The binder covers a mostly helical surface of an anti-sigma-factor antagonist from Streptomycetaceae, where nonpolar side chains lie among small polar and charged ones.

Target sequence: MTPIPPPFTVTVECGRSSACFHLAGDLDYNVGDTVVQQARRHLVDHPGLHDLRLDCAELTFCDSVGVSSLLMIHRHAGAHSVRLHLDNRPPFLQRLLDITGLQQLFTHPHIAQQAE

Starting binder, a 75-residue minibinder: SNPFLDAIYNPEFFKLAFKYLNELYEAIEAGKTRKEVEALADEIIATMKEEWREPFAQGVAMLLNLYAGHFARND

This is the structural model for those sequences.
């Protein structure tokens, strides 16, 4: 029996005007579309939402499809006037955002995130 | 306005841009000089659709700027 990597999971916590998606595992071509559709449906079902948080602390891998999925979630959130936050980015994810020039799309002032 | 940031929402463009920016990053980490990385980027740009060349070139400029300190220490 070879080791099986942990399955990718999303756990959702809803607040009054915010939601947090806790992402764990490998965000890649196997799961990217599912995560985008789950986020899109949540935005549609919760029209009073102001903030959507993706907690990335337990992400272990992210490829181009994974980053594209984050971009699509950002686009859907914007279409609903919801701010998308990428919380607790592991160093590898921050590096990917930096080298692809995408940090600007997900960067809110660190003070704003801390001050919530 | 940043042509790269405008173009990333096209998934075809982003897939290629992601691939090639990571390849250029790997070249930087492998010790290539700024000029060598620029030459690789020019080769890549020549393979792209006309409409993607300027956006991708902007992405390359952003990457090279991110690593300007690295080049100064190693070039």
């Amino acid at each position: 029996m070879t080791p099986i990597p942990p399955p990718f999971t999303v756990t959702v916590e809803c607040g009054r005007s915010s939601a947090c998606f806790h992402l764990a595992g490998d965000l890649d071509y196997n799961v990217g579309d599912t995560v985008v559709q789950q986020a899109r449906r949540h935005l549609v079902d919760h029209p009073g939402l102001h903030d959507l948080r993706l907690d990335c602390a337990e992400l272990t891998f992210c490829d181009s499809v994974g980053v594209s999925s984050l971009l699509m979630i950002h686009r859907h959130a914007g279409a609903h006037s919801v701010r998308l936050h990428l919380d607790n980015r592991p160093p590898f994810l921050q590096r990917l955002l930096d080298i692809t020039g995408l940090q600007q799309l997900f960067t809110h002032p660190h003070i704003a995130q801390q001050a919530e | 306005s940043n042509p790269f940031l405008d173009a990333i929402y096209n998934p075809e463009f982003f897939k290629l841009a992601f691939k090639y920016l990571n390849e250029l990053y790997e070249a930087i980490e492998a010790g290539k000089t700024r000029k060598e990385v620029e030459a690789l980027a020019d080769e890549i740009i020549a393979t792209m659709k006309e409409e993607w060349r300027e956006p991708f070139a902007q992405g390359v400029a952003m990457l090279l700027n991110l690593y300007a300190g690295h080049f100064a220490r190693n070039d």

All structures and outcomes here are computed, and no measured affinity supports them. Each trial mutates the binder and compares the result with the incumbent, the best design so far. The starting design cannot be placed on the target with confidence.

## Trial 1: position 22

Mutating asparagine 22 to tyrosine, in the binder's first helix, is predicted to improve binding greatly. The model now finds a credible pose, with the new ring against the target's Leu96 and Ile99. A large aromatic side chain probably covers these nonpolar residues as a short, polar amide cannot. This variant becomes the incumbent.

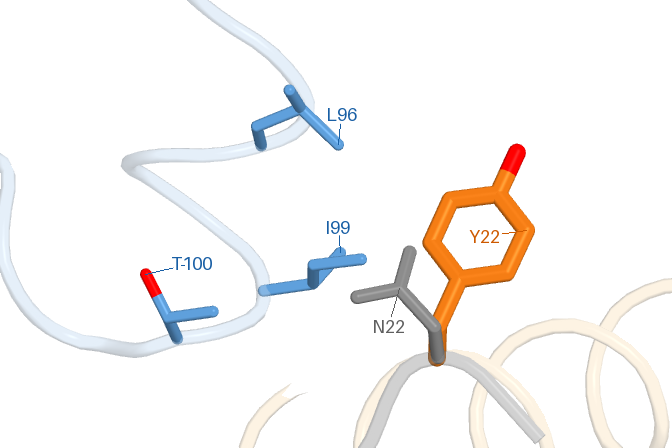
Asparagine 22 to tyrosine near Leu96, Ile99 and Thr100, with the old side chain gray, the new one orange and target residues blue. Throughout, dashed lines are the polar contacts of just the one model drawn; a bond that most other predictions lack is treated as absent in the text.

## Trial 2: positions 9, 18, 21 and 25

Tyrosine 9 to glutamate, phenylalanine 18 to isoleucine, leucine 21 to lysine and tyrosine 25 to glutamine together come out far behind in the prediction. The pose becomes unreliable. In the incumbent, loop residue Tyr9 rests against the target's Leu71, Met72 and Arg75. From the first helix, Phe18 covers target Ser64, Val67, Leu96 and Thr100, Leu21 grazes Ile99 and Thr100, and Tyr25 meets Arg95 and Ile99. Removing three rings while adding two charges plausibly costs too much nonpolar contact, though no single mutation can be blamed.

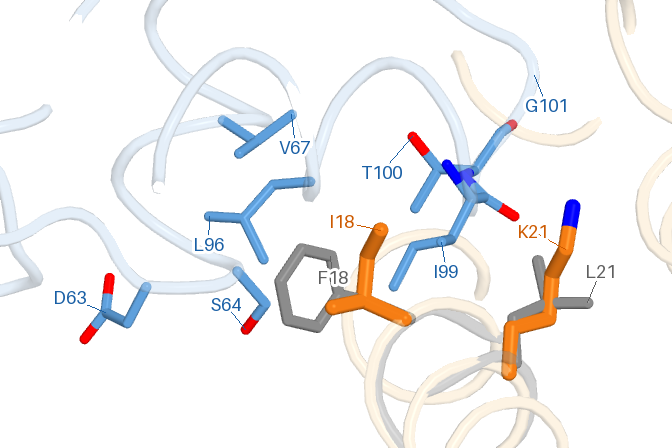
Phenylalanine 18 to isoleucine and leucine 21 to lysine, laid onto the earlier pose near target Val67, Leu96, Ile99 and Thr100.

## Trial 3: positions 5 and 14

With leucine 5 to serine and phenylalanine 14 to leucine, the design outperforms the incumbent in silico. Leu5, in the N-terminal loop, only brushes the target, and serine makes no lasting contact. In the first helix, Leu14 keeps the old ring's contacts with target Val67, Ser68 and Leu71 but gives up Ser64 and Leu102. Binder Phe4 now reaches target Gly101 and Leu102, and Asn2 reaches Leu105, while Tyr25 leaves Arg95. The smaller side chains may let the loop settle closer. Both are carried forward.

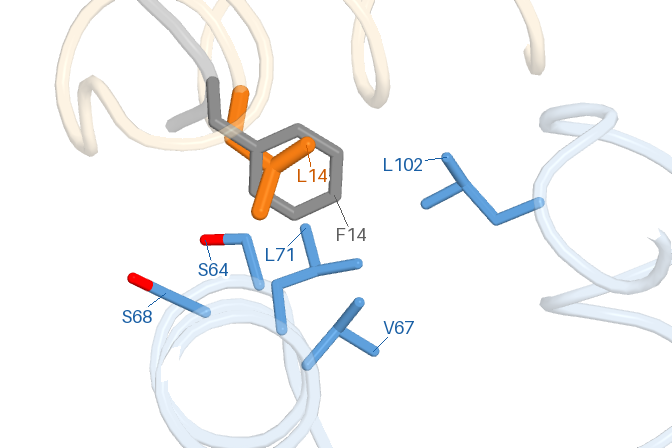
Phenylalanine 14 to leucine beside target Ser64, Val67, Ser68, Leu71 and Leu102.

## Trial 4: position 6

Aspartate 6 to tryptophan is predicted to impair binding severely. Asp6 lies in the loop, just within reach of the target's Arg75, whereas tryptophan finds no stable partner. Binder Phe4 loses target Gly101 and Leu105, and Ile8 loses Leu102, although Tyr25 regains Arg95. The bulky ring seems to unsettle its neighbors, and losing a negative charge near the arginine may add to the cost.

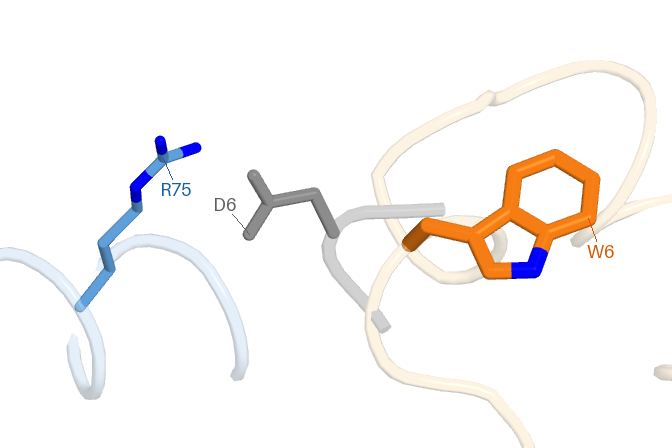
Aspartate 6 to tryptophan near the target's Arg75.

## Trial 5: positions 21 and 66

Leucine 21 to tyrosine, paired with leucine 66 to asparagine, underperforms in silico. Tyr21 adds the target's Ile99 to the existing Thr100 contact. In the third helix, Asn66 trades leucine's packing against target Asp98 for hydrogen bonds to that residue's backbone and to Gln103. Binder Tyr67 also reaches Asp98 and Ile99. These gains do not explain the result, and the leucines stay.

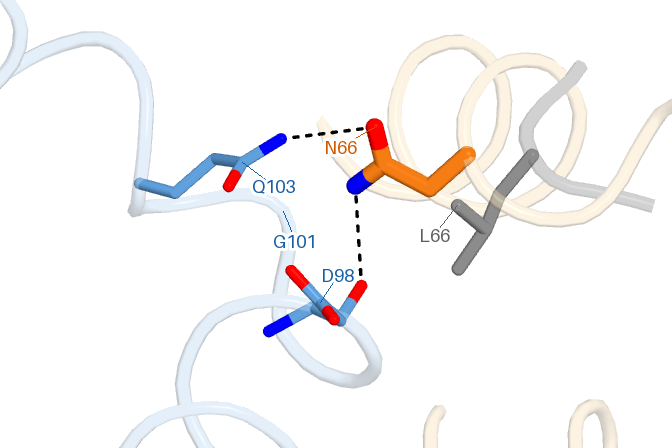
Leucine 66 to asparagine beside target Asp98, Gly101 and Gln103.

## Trial 6: position 22

Tyrosine 22 to phenylalanine comes out ahead in the prediction. Either ring lies against the target's Leu96 and Ile99, so the contacts show no reason for the gain. The hydroxyl appears dispensable, as one might expect on a nonpolar patch. The incumbent now carries Phe22.

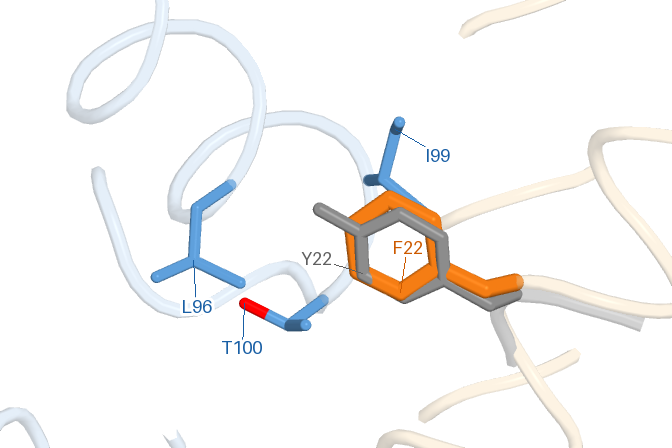
Tyrosine 22 to phenylalanine beside target Leu96, Ile99 and Thr100.

## Trial 7: position 25

Changing tyrosine 25 to glutamate is predicted to impair binding. Glutamate keeps the contact with target Ile99 and forms a salt bridge with Arg95, while binder Leu14 loses Val67. Charged groups give up favorable contact with water when they pair, so this bridge may not repay the loss of the ring. Tyr25 is retained.

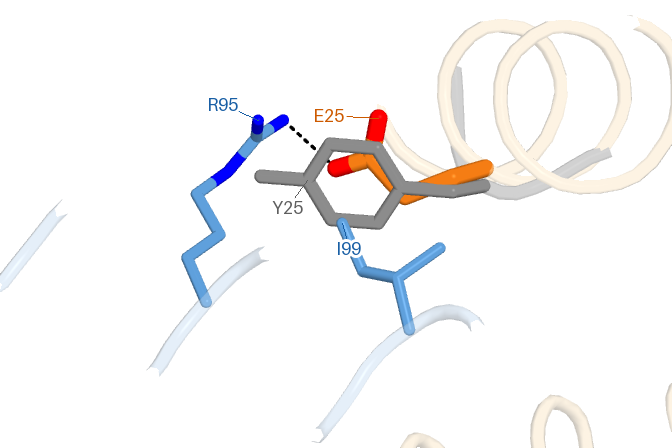
Tyrosine 25 to glutamate beside target Arg95 and Ile99.

## Trial 8: positions 5 and 62

Serine 5 to tryptophan and methionine 62 to asparagine leave the design far behind in the prediction. Unlike serine, Trp5 reaches the target, at Gln104 and Leu105. In the third helix, Asn62 exchanges methionine's contact with target Gly101 for a hydrogen bond to the Asp98 backbone. Meanwhile binder Phe4 loses Gly101 and Leu105. The tryptophan may be displacing its neighbor, but this trial cannot separate the two mutations.

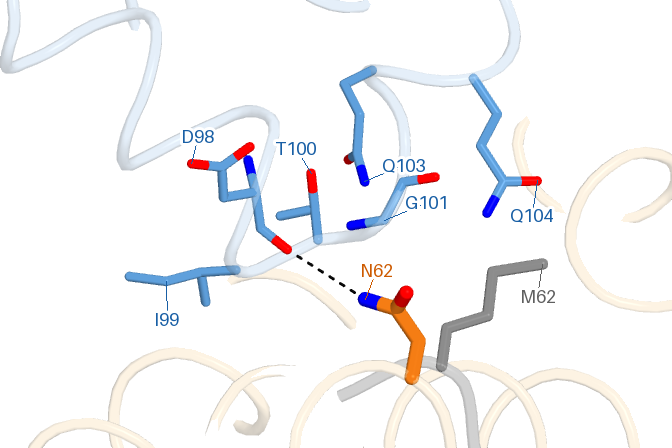
Methionine 62 to asparagine near target Asp98, Ile99, Thr100 and Gly101.

## Trial 9: positions 9, 18, 22 and 66

The combination of tyrosine 9 to arginine, phenylalanine 18 to valine, phenylalanine 22 to leucine and leucine 66 to methionine underperforms badly in silico. No dependable pose remains. The incumbent's three rings cover much of the site: Tyr9 at target Leu71 and Arg75, Phe18 around Val67, Leu96 and Leu102, and Phe22 at Leu96 and Ile99. Leu66 adds Asp98. Losing the rings together probably strips too much packing, and Arg9 could also repel the target's Arg75.

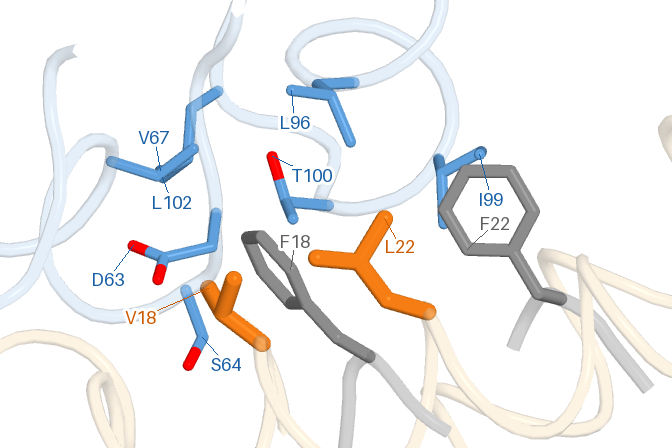
Phenylalanine 18 to valine and phenylalanine 22 to leucine near target Val67, Leu96, Ile99 and Leu102.

## Trial 10: position 8

Isoleucine 8 to phenylalanine is predicted to impair binding sharply. From the loop, isoleucine touches both Leu71 and Leu102 of the target, but the ring keeps only Leu102. Since both side chains are hydrophobic, shape is the likely problem: a compact, branched group seems to fit between the leucines better than a broad, flat one.

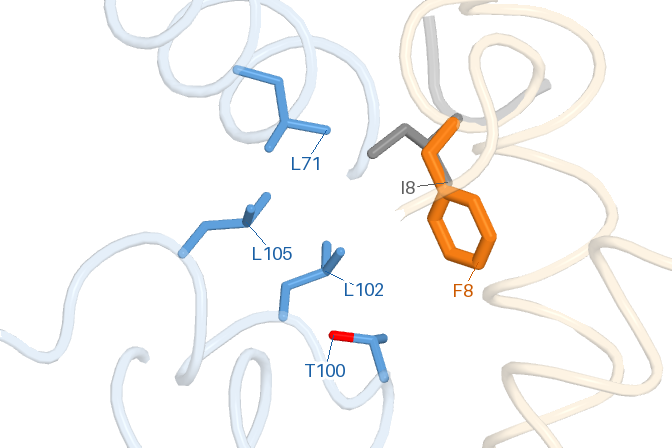
Isoleucine 8 to phenylalanine among target Leu71, Thr100, Leu102 and Leu105.

## Trial 11: positions 18, 22, 25 and 62

Phenylalanine 18 to methionine, phenylalanine 22 to tyrosine, tyrosine 25 to aspartate and methionine 62 to asparagine jointly come out ahead in the prediction. Flexible Met18 keeps target Ser64, Val67 and Leu96 while releasing Thr100 and Leu102, and Tyr22 still covers Leu96 and Ile99. Asp25 stays against Ile99 and forms a salt bridge with Arg95. Asn62 leaves Gly101 to hydrogen-bond with the Asp98 backbone.

The binder's loop shifts too. Asn2 gains target Leu102, Pro3 gains Gly101, and Phe4 moves from Gly101 and Leu105 to Thr100, perhaps using room that Phe18 has vacated. Binder Leu14 loses Leu71. All four mutations enter the incumbent, and the credit belongs to the set: Asn62 also appears in an earlier losing variant, and Tyr22 alone trails phenylalanine.

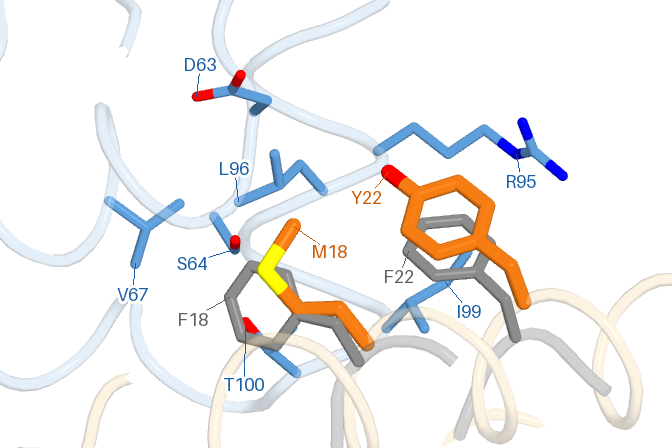
Phenylalanine 18 to methionine and phenylalanine 22 to tyrosine near target Ser64, Val67, Leu96 and Ile99.

## Trial 12: position 62

Asparagine 62 to arginine underperforms in silico. The hydrogen bond to the target's Asp98 backbone disappears, and arginine merely skims Gly101, forming no salt bridge with the nearby aspartate. Binder Asn2 and Pro3 also lose Leu102 and Gly101, respectively. A short amide seems better matched to this backbone than a long, charged side chain, and Asn62 stays.

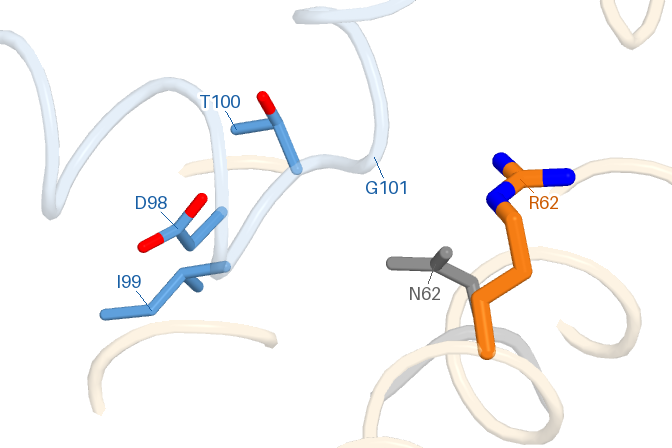
Asparagine 62 to arginine near target Asp98, Ile99, Thr100 and Gly101.

## Trial 13: positions 8 and 21

Isoleucine 8 to valine with leucine 21 to valine comes out about level in the prediction. Val8 still spans the target's Leu71 and Leu102, consistent with a preference for compact, branched side chains there. Val21 rests on target Ile99, where leucine only grazes Ile99 and Thr100, and binder Leu66 also gains Ile99. The pair is tolerated, but the incumbent stands.

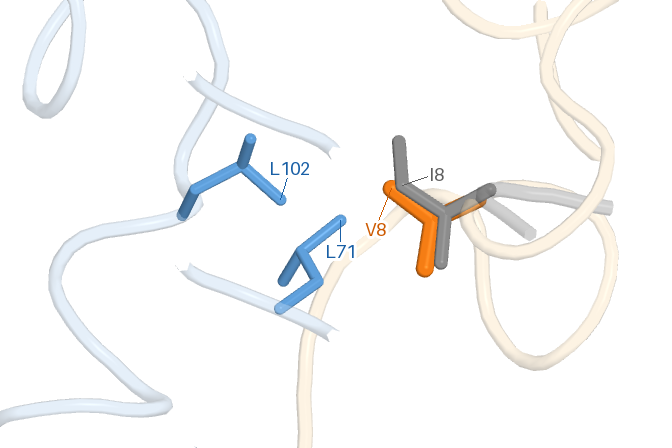
Isoleucine 8 to valine beside target Leu71 and Leu102.

## Trial 14: positions 4, 8, 22 and 66

Together, phenylalanine 4 to tyrosine, isoleucine 8 to glutamine, tyrosine 22 to alanine and leucine 66 to methionine are predicted to impair binding heavily. Tyr4 lets go of target Thr100 and Leu102, Gln8 keeps only a trace of Leu71, and Ala22 hardly reaches Ile99. Met66 preserves the Asp98 contact. Binder Tyr9 gains a backbone hydrogen bond to target Ser68 and Leu21 settles on Thr100, but Asn2 and Pro3 lose Leu102 and Gly101. The likely cause is nonpolar packing lost in several places at once.

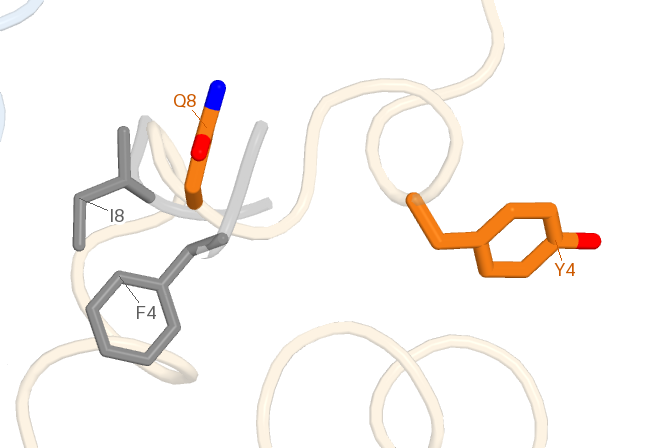
Phenylalanine 4 to tyrosine and isoleucine 8 to glutamine, with the old binder laid onto the new pose and no target residue near enough to draw.

## Trial 15: position 18

Methionine 18 to histidine falls behind the incumbent in the prediction. Histidine keeps the target's Ser64 and Leu96 but misses Val67, while binder Asn2 loses Leu102 and Leu14 loses Ser64. A rigid, polar ring probably fills this largely nonpolar spot less well than methionine's pliable chain.

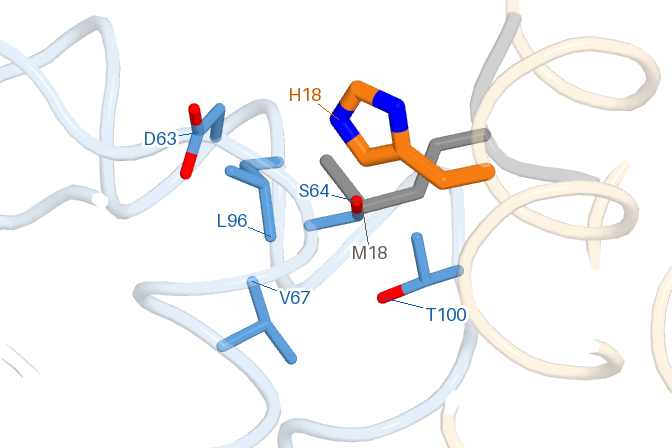
Methionine 18 to histidine among target Ser64, Val67, Leu96 and Thr100.

## Trial 16: positions 7 and 22

A variant carrying alanine 7 to phenylalanine and tyrosine 22 to valine underperforms by a wide margin in silico. Neither residue at loop position 7 holds on to the target, and Val22 makes only slight contact with target Leu96 and Ile99. Binder Asn2 and Phe4 lose Leu102, and Pro3 loses Gly101. Valine looks too short to replace the ring, though Phe7 may also disturb the loop.

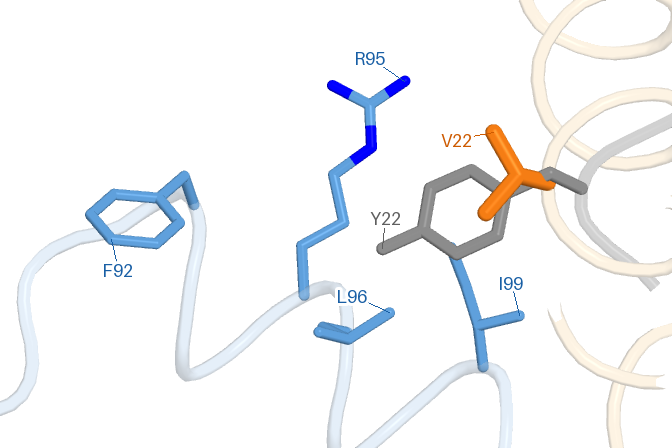
Tyrosine 22 to valine near target Phe92, Arg95, Leu96 and Ile99.

## Trial 17: position 21

Leucine 21 to tryptophan is predicted to impair binding. Tryptophan sits more fully on the target's Thr100 than leucine does, but binder Phe4 moves off that residue toward Gly101 and Leu105, and Asn2 and Pro3 lose Leu102 and Gly101. The large ring may compete with the loop for space, so Leu21 stays.

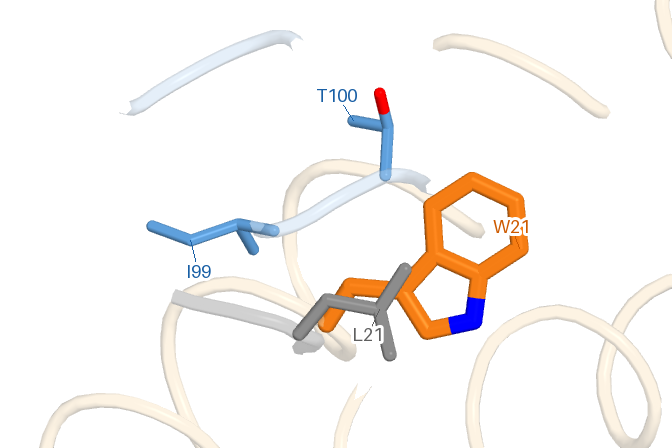
Leucine 21 to tryptophan beside target Ile99 and Thr100.

## What this target wants from a binder

The best design is the incumbent from trial 11: SNPFSDAIYNPEFLKLAMKYLYELDEAIEAGKTRKEVEALADEIIATMKEEWREPFAQGVANLLNLYAGHFARND

It differs from the start at Ser5, Leu14, Met18, Tyr22, Asp25 and Asn62, comes out far ahead of it in the prediction, and has a confidently modelled interface.

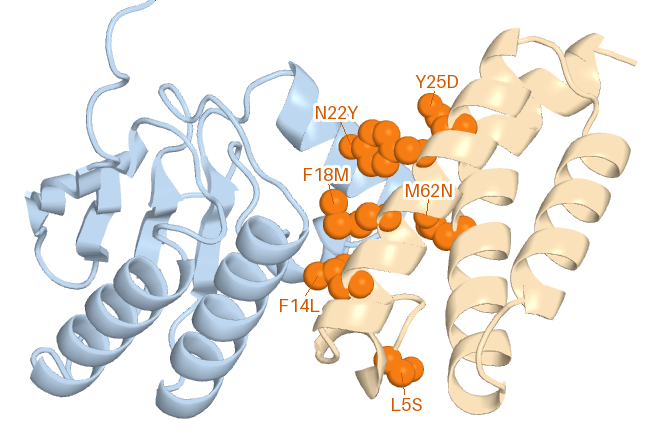
The final complex, with the target pale blue, the binder pale orange and side chains that differ from the start as orange spheres.

The predictions favor a nonpolar strip along the binder's first helix. The clearest preference is for an aromatic ring at position 22, over target Leu96 and Ile99, with phenylalanine ahead of tyrosine in their one direct comparison. Position 18 suits methionine or phenylalanine against target Val67 and Leu96, and Leu14 covers Ser64, Val67 and Ser68.

In the binder's loop, the favored arrangement has a compact, branched side chain at position 8 between target Leu71 and Leu102, Phe4 against Thr100 and Leu102, and Tyr9 against Leu71 and Arg75. Phe4 and Tyr9 are changed only in groups, so their importance is less certain.

Short polar side chains complete the modelled interface. Binder Asn62 bonds to the target's Asp98 backbone, and Asp25 pairs with Arg95, although a salt bridge alone is no guarantee of a gain.

The predictions argue against bulky rings at binder positions 5 to 8 and 21, small residues at 22, histidine at 18 and arginine at 62, though some of this evidence comes from combined mutations. They also warn against removing several nonpolar contacts at once, or adding a contact that costs the loop its hold around target Leu102.